Designing a nanobody against a Gp15 family bacteriophage protein

The starting design is a nanobody directed at a Gp15 family bacteriophage protein from Carnobacterium. All structures and outcomes described here come from computer prediction, and none from experiment.

Target sequence: MLSLAYQTENEIEINDKKYVVDMSYDNIIRLFDLLEDTTIDDLNKIFIGMKMLLDCNVLEKDKTCDMEMLVAAFLTIKTEFIIDKGNGESLLDLQGNPMPQPKSKELYSLNHDADYIYASFVQAYGIDLIEVQGELDWRKFNALLQGLPSDTRFKEVVDIRQRPFATGKGSQKENKNLRDLKNMYALPGHNVEEGE

Starting nanobody: QVQLAESGGGLVQPGGSLRLSCSASGGIDNIYYMGWYRQAPGKQRELVASILLIYEGRTNYADSVKGRFTISRDNVEKRVYLEMNNLKPEDTAVYYCNAYKRGRHYWGQGTQVTVSS

Structure prediction before any mutation:
Amino acid sequence: MLSLAYQTENEIEINDKKYVVDMSYDNIIRLFDLLEDTTIDDLNKIFIGMKMLLDCNVLEKDKTCDMEMLVAAFLTIKTEFIIDKGNGESLLDLQGNPMPQPKSKELYSLNHDADYIYASFVQAYGIDLIEVQGELDWRKFNALLQGLPSDTRFKEVVDIRQRPFATGKGSQKENKNLRDLKNMYALPGHNVEEGE
Amino acid sequence: QVQLAESGGGLVQPGGSLRLSCSASGGIDNIYYMGWYRQAPGKQRELVASILLIYEGRTNYADSVKGRFTISRDNVEKRVYLEMNNLKPEDTAVYYCNAYKRGRHYWGQGTQVTVSS
Repeated sequence: MLSLAYQTENEIEINDKKYVVDMSYDNIIRLFDLLEDTTIDDLNKIFIGMKMLLDCNVLEKDKTCDMEMLVAAFLTIKTEFIIDKGNGESLLDLQGNPMPQPKSKELYSLNHDADYIYASFVQAYGIDLIEVQGELDWRKFNALLQGLPSDTRFKEVVDIRQRPFATGKGSQKENKNLRDLKNMYALPGHNVEEGE
Repeated sequence: QVQLAESGGGLVQPGGSLRLSCSASGGIDNIYYMGWYRQAPGKQRELVASILLIYEGRTNYADSVKGRFTISRDNVEKRVYLEMNNLKPEDTAVYYCNAYKRGRHYWGQGTQVTVSS
């Protein structure tokens, strides 16, 4: 999480030794690609991911560090540096049971929408995302992404995906046009069925 | 950019053995995971065996090859081997070397393994 008062944390401590985490936005996108890979088992994802994040062989540099410590460090980096907590989740009912959560519909993909995101960053901020690979921190990238103005290409596409169909008399033409737009910008595997 | 070269395929009788080799070249930095996949005609490519090139070199095997196939590595040259023993007709396929680098899988051209009497 970004802080205006304090410098962004890029270090993690494992077994009393400090390691710098590569928090560049492109490395984190690649980490997400790794985590979504269906051909690599979960434990190997953690080991490969830790090598990507720290750019060293921790177990070779510290013979007293074991695989469980490495797994714990990975989870700490993920939860503390990468995942933006506290948004969009219902908590508990009055009896303390988990409430049924509406499944959030995926509204964008960093890979499939890359052209829209790239163009929008140039338009809004004058930032060429390719030129800042390896440099722009993920947390800053994510804040800028969420803060893109509504007149940018990326925000227009996201709005089309989430805009509900109109109801009432005379809405058929509007809904046909919206359905055509939703079909044009649909993410892979998403179905633009039934407005109404 | 990453180039993978397989060797060691061929024709063998059931119960026979083959040893596949794969070497990586061209931008081999940050290759941490390599493996072997196979594809029979009309089927999807499937994992046969994988090995980490980092840490203790954890291996994984498809259930259909456990106890018969062994994957091994040479981390310095980014090379992996697949020792295939007690081969069965069901093992007939094109075998592809795979390397994982920075979010992408790279594939060799494939080497044919045919198990037939």

Numbering runs sequentially along each chain, without an antibody scheme, and all changes are in the binder. Its CDR1 and CDR2 loops rest on a target helix bearing N44, F47, I48 and K51, while binder R58 forms a salt bridge with target D41. CDR3 lies against target R30, L34 and I40, with binder H105 hydrogen-bonding to target D37 and T39. Each candidate is built on, and compared with, the best design so far, called the incumbent.

1. Problem: Binder L52, in CDR2, sits against target N44, F47 and I48. What does L52W do? Solution: Predicted binding is much weaker, and no reliable placement emerges. Tryptophan is probably too bulky for this spot on the helix.

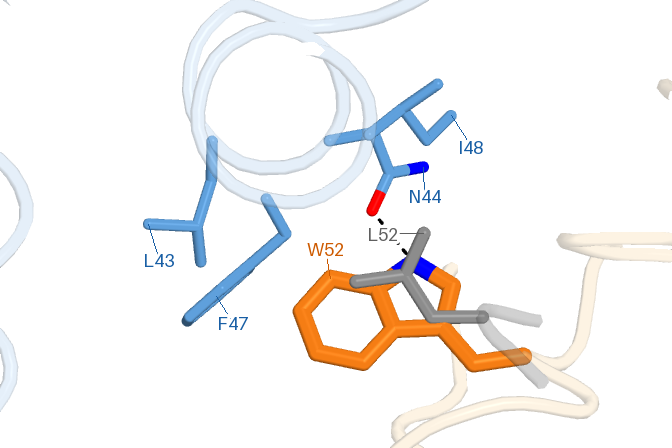
L52W is shown beside target L43, N44, F47 and I48, with the old side chain gray, the new one orange and target residues blue. Each close-up shows one of several predicted models, with close polar atoms joined by dashes; some don't hold up in repeat predictions, and the text doesn't count them.

2. Problem: Binder Y32 touches target I48 and K51, binder Y33 meets target I40 and I48, and binder I54 meets target K51. How does Y32F+Y33R+I54P fare? Solution: It gives far weaker predicted binding and an uncertain pose. Arginine may suit the isoleucines poorly, or proline may distort CDR2, but the effects cannot be separated.

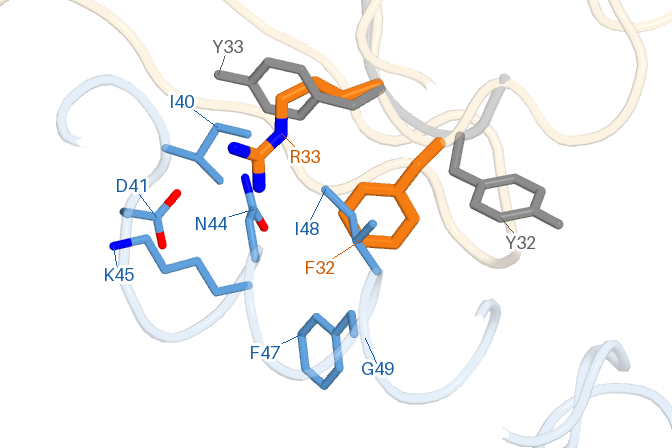
Y33R and Y32F are overlaid on the earlier pose, near target I40, N44 and I48.

3. Problem: Binder E56, in CDR2, contacts target M67. What follows from E56P? Solution: Predicted binding is stronger, and this candidate becomes the incumbent. Binder P56 and R58 now rest on target F47. Binder Y55 trades target F47 and L70 for E60 and a backbone hydrogen bond to N57, while binder Y33 leaves target I40. Proline plausibly steadies the loop and offers the aromatic ring a nonpolar partner.

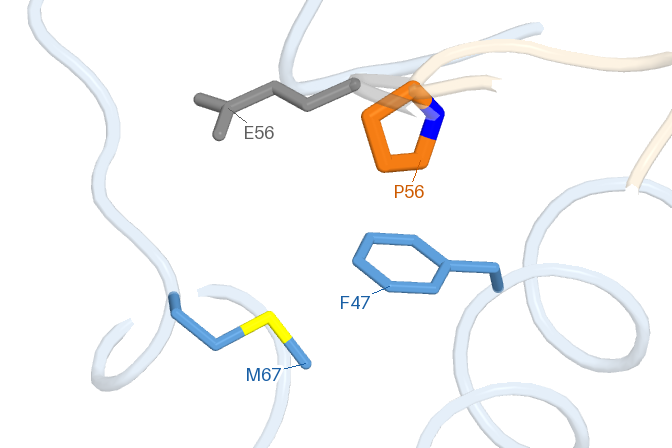
E56P is shown with target F47 and M67.

4. Problem: Binder Y100, in CDR3, lies on target L34 and I40. What happens with Y100F? Solution: The change strengthens predicted binding and is kept. F100 retains those partners, whose oily side chains probably prefer a ring without a hydroxyl. Binder Y33 regains target I40, binder I54 reaches target F47, and binder Y55 loses its packing against target N57.

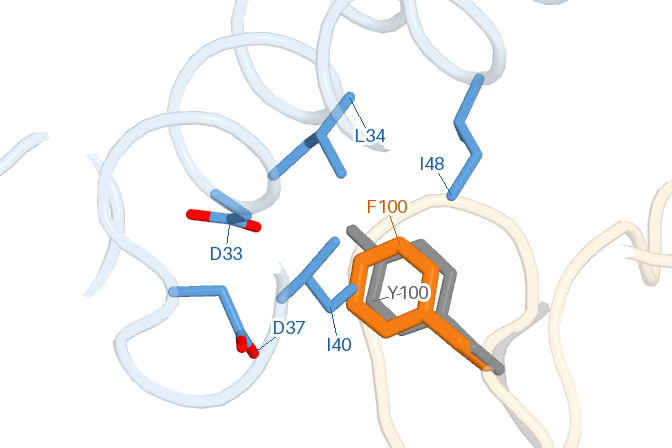
Y100F is shown among target D33, L34, D37, I40 and I48.

5. Problem: Binder Y32, in CDR1, leans on target I48 and K51. What is the effect of Y32D? Solution: Predicted binding is weaker, so the incumbent stays. D32 keeps target I48 but loses K51. Losing the ring's packing apparently outweighs new contacts from binder Y37 to target T39 and from binder I54 and F100 to target I48.

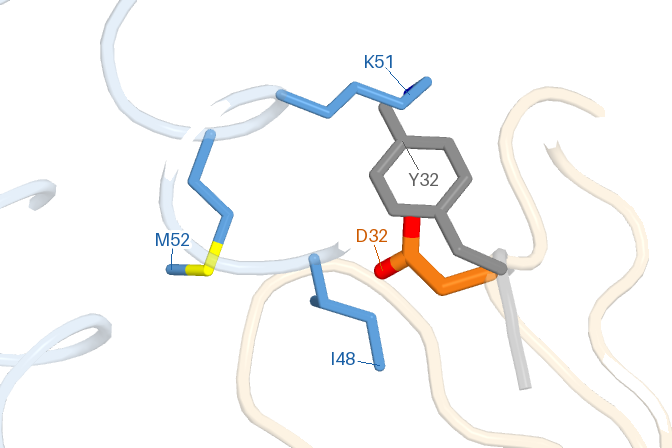
Y32D is shown with target I48, K51 and M52.

6. Problem: Binder Y32 contacts target I48 and K51, binder Y33 contacts target I40 and I48, and binder G103 only grazes target R30, D33 and L34. What does Y32D+Y33L+G103T do? Solution: Stronger predicted binding makes this the new incumbent. D32 keeps target I48 and forms a salt bridge with K51, L33 only skims the surface, and T103 settles against target R30, L34 and M52. Binder I54 and F100 gain target I48, and binder Y55 again packs against target N57. The salt bridge and the filled space under CDR3 may both help, though no single change can take the credit. Since Y32D alone was unfavorable, context seems to matter.

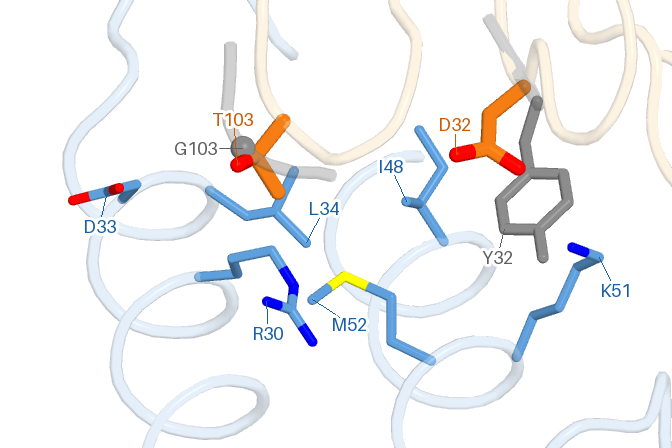
G103T and Y32D are shown with target R30, L34, I48, K51 and M52.

7. Problem: Binder R102, in CDR3, sits near target R30, which is also positive. How does R102L compare? Solution: Predicted binding is about the same, and the incumbent stands. Leucine removes the charge pairing but hardly reaches target R30, and binder Y55 loses packing against target N57. The repulsion may cost little.

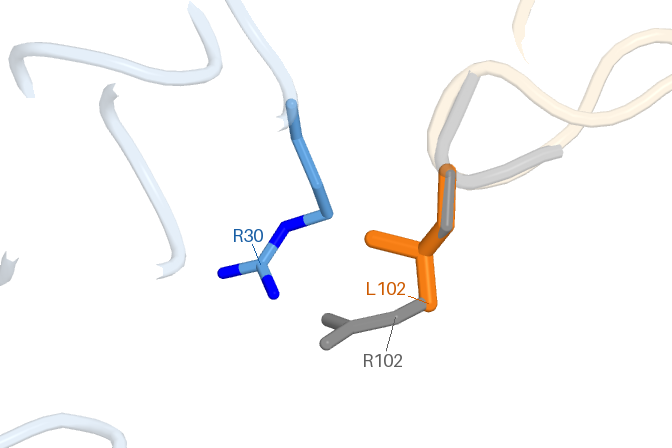
R102L is shown beside target R30.

8. Problem: Binder R58, in CDR2, forms a salt bridge with target D41, hydrogen-bonds to N44 and lies against L43 and F47. What comes of R58N? Solution: Little changes in predicted binding, and arginine stays. Asparagine only brushes target L43, N44 and F47, and binder Y55 loses packing against target N57. The contacts do not explain why these losses are tolerated.

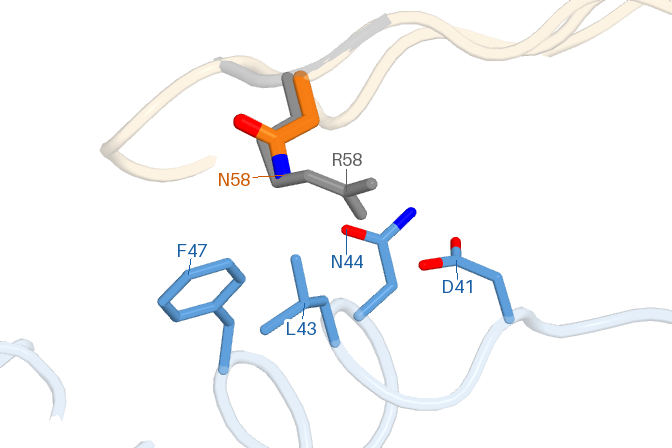
R58N is shown with target D41, L43, N44 and F47.

9. Problem: Binder R102 still faces the like charge of target R30. What does R102Q do? Solution: It leaves predicted binding essentially level and is not adopted. Neutral glutamine makes only glancing contact with target R30, so it probably adds nothing useful.

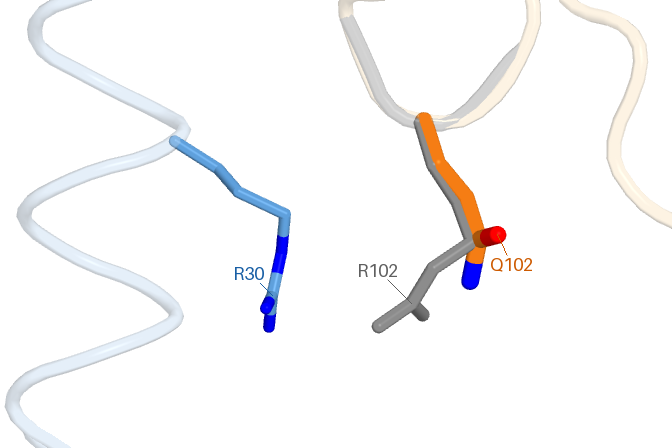
R102Q is shown beside target R30.

10. Problem: Binder N30 grazes target K51, binder L52 rests on target N44, F47 and I48, and binder R102 neighbors target R30. How does N30P+L52R+R102T fare? Solution: Binding is predicted to be far weaker, with no dependable pose. A long, charged arginine on the largely nonpolar helix face is a plausible cause, but the other changes may contribute.

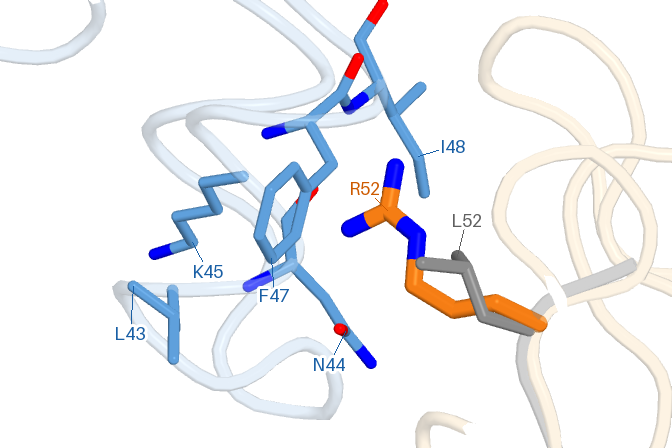
L52R is overlaid on the earlier pose, near target L43, N44, K45, F47 and I48.

11. Problem: Binder Y55, in CDR2, touches target N57, L59 and E60, and its backbone hydrogen-bonds to N57. What follows from Y55E? Solution: Predicted binding holds steady, and tyrosine is retained. E55 keeps the backbone bond and the contact with target E60, suggesting that the ring is dispensable.

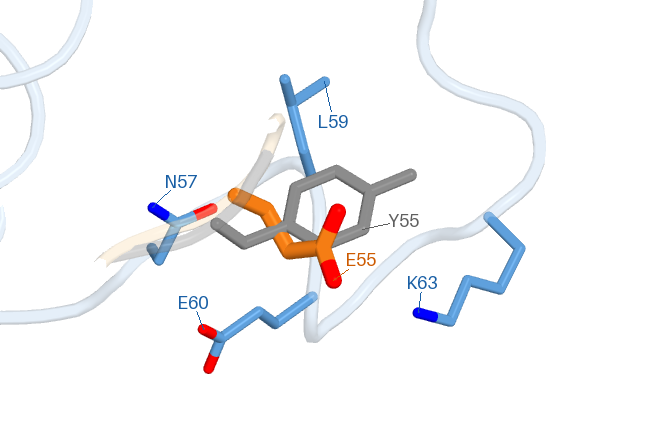
Y55E is shown with target N57, L59, E60 and K63.

12. Problem: Binder L33 skims target I40, N44 and I48, binder I54 lies on target F47, I48 and K51, and binder Y55 meets target N57, L59 and E60. What does L33E+I54V+Y55R do? Solution: Predicted binding weakens sharply, and the nanobody cannot be placed with confidence. A charge beside the target's isoleucines or reduced packing from valine could be responsible, although no change is isolated.

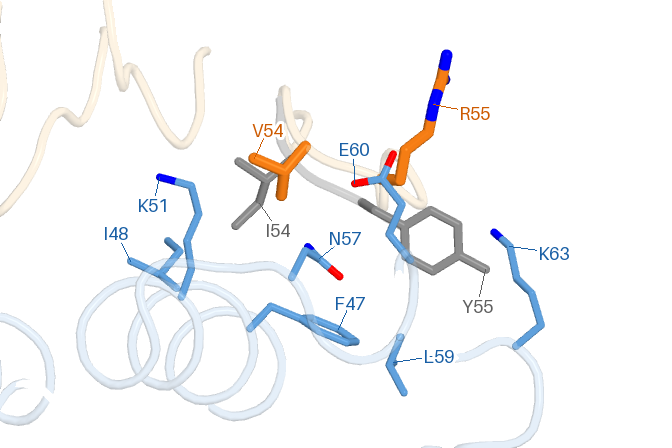
Y55R and I54V are overlaid on the earlier pose, near target F47, I48, K51, N57, L59 and E60.

13. Problem: Binder T103, in CDR3, nestles against target R30, L34 and M52. What happens with T103F? Solution: The result is much weaker predicted binding. F103 keeps target R30 and M52 but loses L34. Binder L52 and Y55 lose packing against target N44 and N57 respectively, while binder L33 and Y37 gain target I40 and T39. The ring is probably too large and shifts the nanobody.

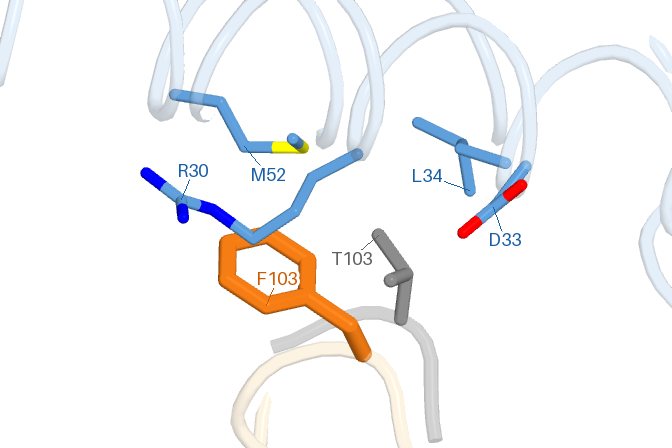
T103F is shown with target R30, D33, L34 and M52.

14. Problem: Binder L52 contacts target N44, F47 and I48. How does L52F compare? Solution: Predicted binding is weaker, so leucine stays. F52 keeps the same partners, but binder I54 loses target I48 and binder Y55 loses packing against target N57. As with tryptophan, extra bulk likely disturbs the fit of CDR2.

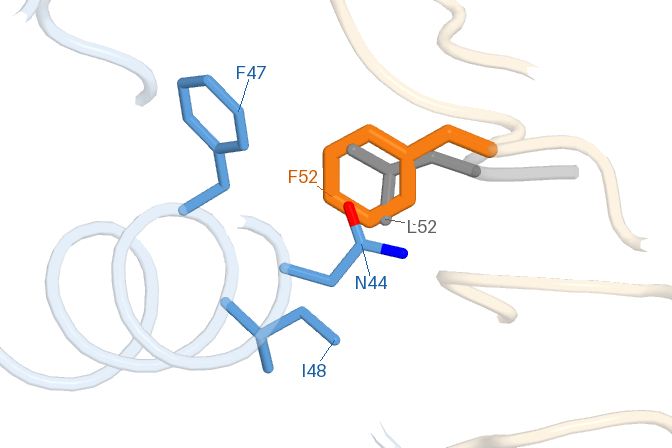
L52F is shown with target N44, F47 and I48.

15. Problem: Binder R102 remains close to target R30. What is the effect of R102S? Solution: There is no appreciable change in predicted binding, and the incumbent remains. Serine scarcely reaches target R30, again suggesting that this position contributes little.

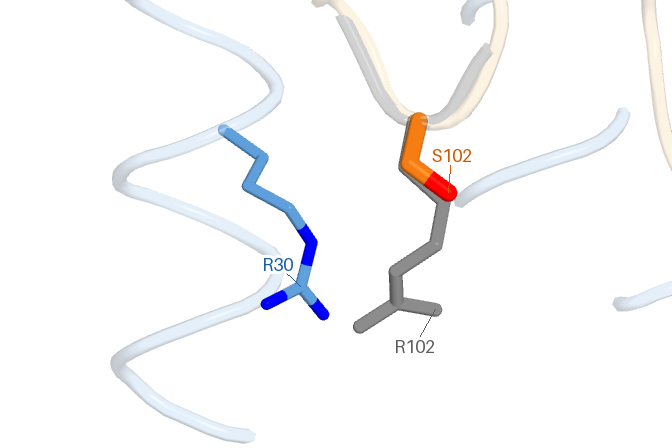
R102S is shown beside target R30.

The best design overall is candidate 6, which carries Y32D+Y33L+E56P+Y100F+G103T. Its predicted binding is much stronger than the starting design's, and its interface is modelled with confidence.

Final nanobody: QVQLAESGGGLVQPGGSLRLSCSASGGIDNIDLMGWYRQAPGKQRELVASILLIYPGRTNYADSVKGRFTISRDNVEKRVYLEMNNLKPEDTAVYYCNAFKRTRHYWGQGTQVTVSS

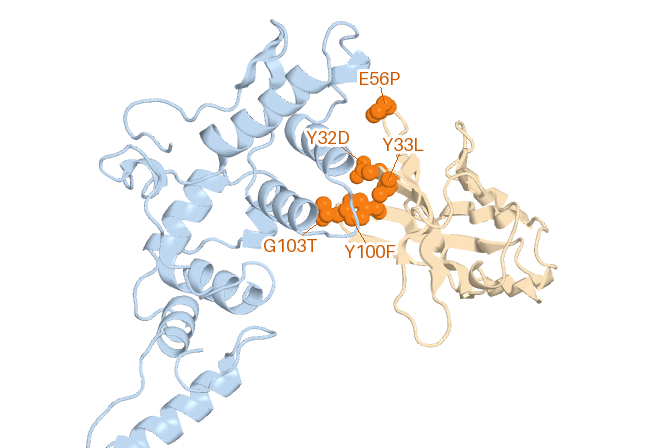
The whole final complex is shown with the target pale blue, the binder pale orange and side chains that differ from the start as orange spheres.

The predictions favor closely fitted, mostly nonpolar side chains against target L34, I40, F47 and I48. In the binder, this means leucine at 52, isoleucine at 54, proline at 56 and phenylalanine at 100. They also favor a compact threonine at 103 in combination with leucine at 33 and an aspartate at 32 that pairs with target K51.

Polar contacts come from the backbone of binder Y55, from binder R58 and from binder H105, which is untested. Binder positions 55, 58 and 102 tolerate the single changes tried, without gain. The predictions argue against aromatic bulk at 52 or 103 and against Y32D on its own. Less certainly, because they appear only alongside other changes, charges at 33 or 52 and proline at 54 are also best avoided.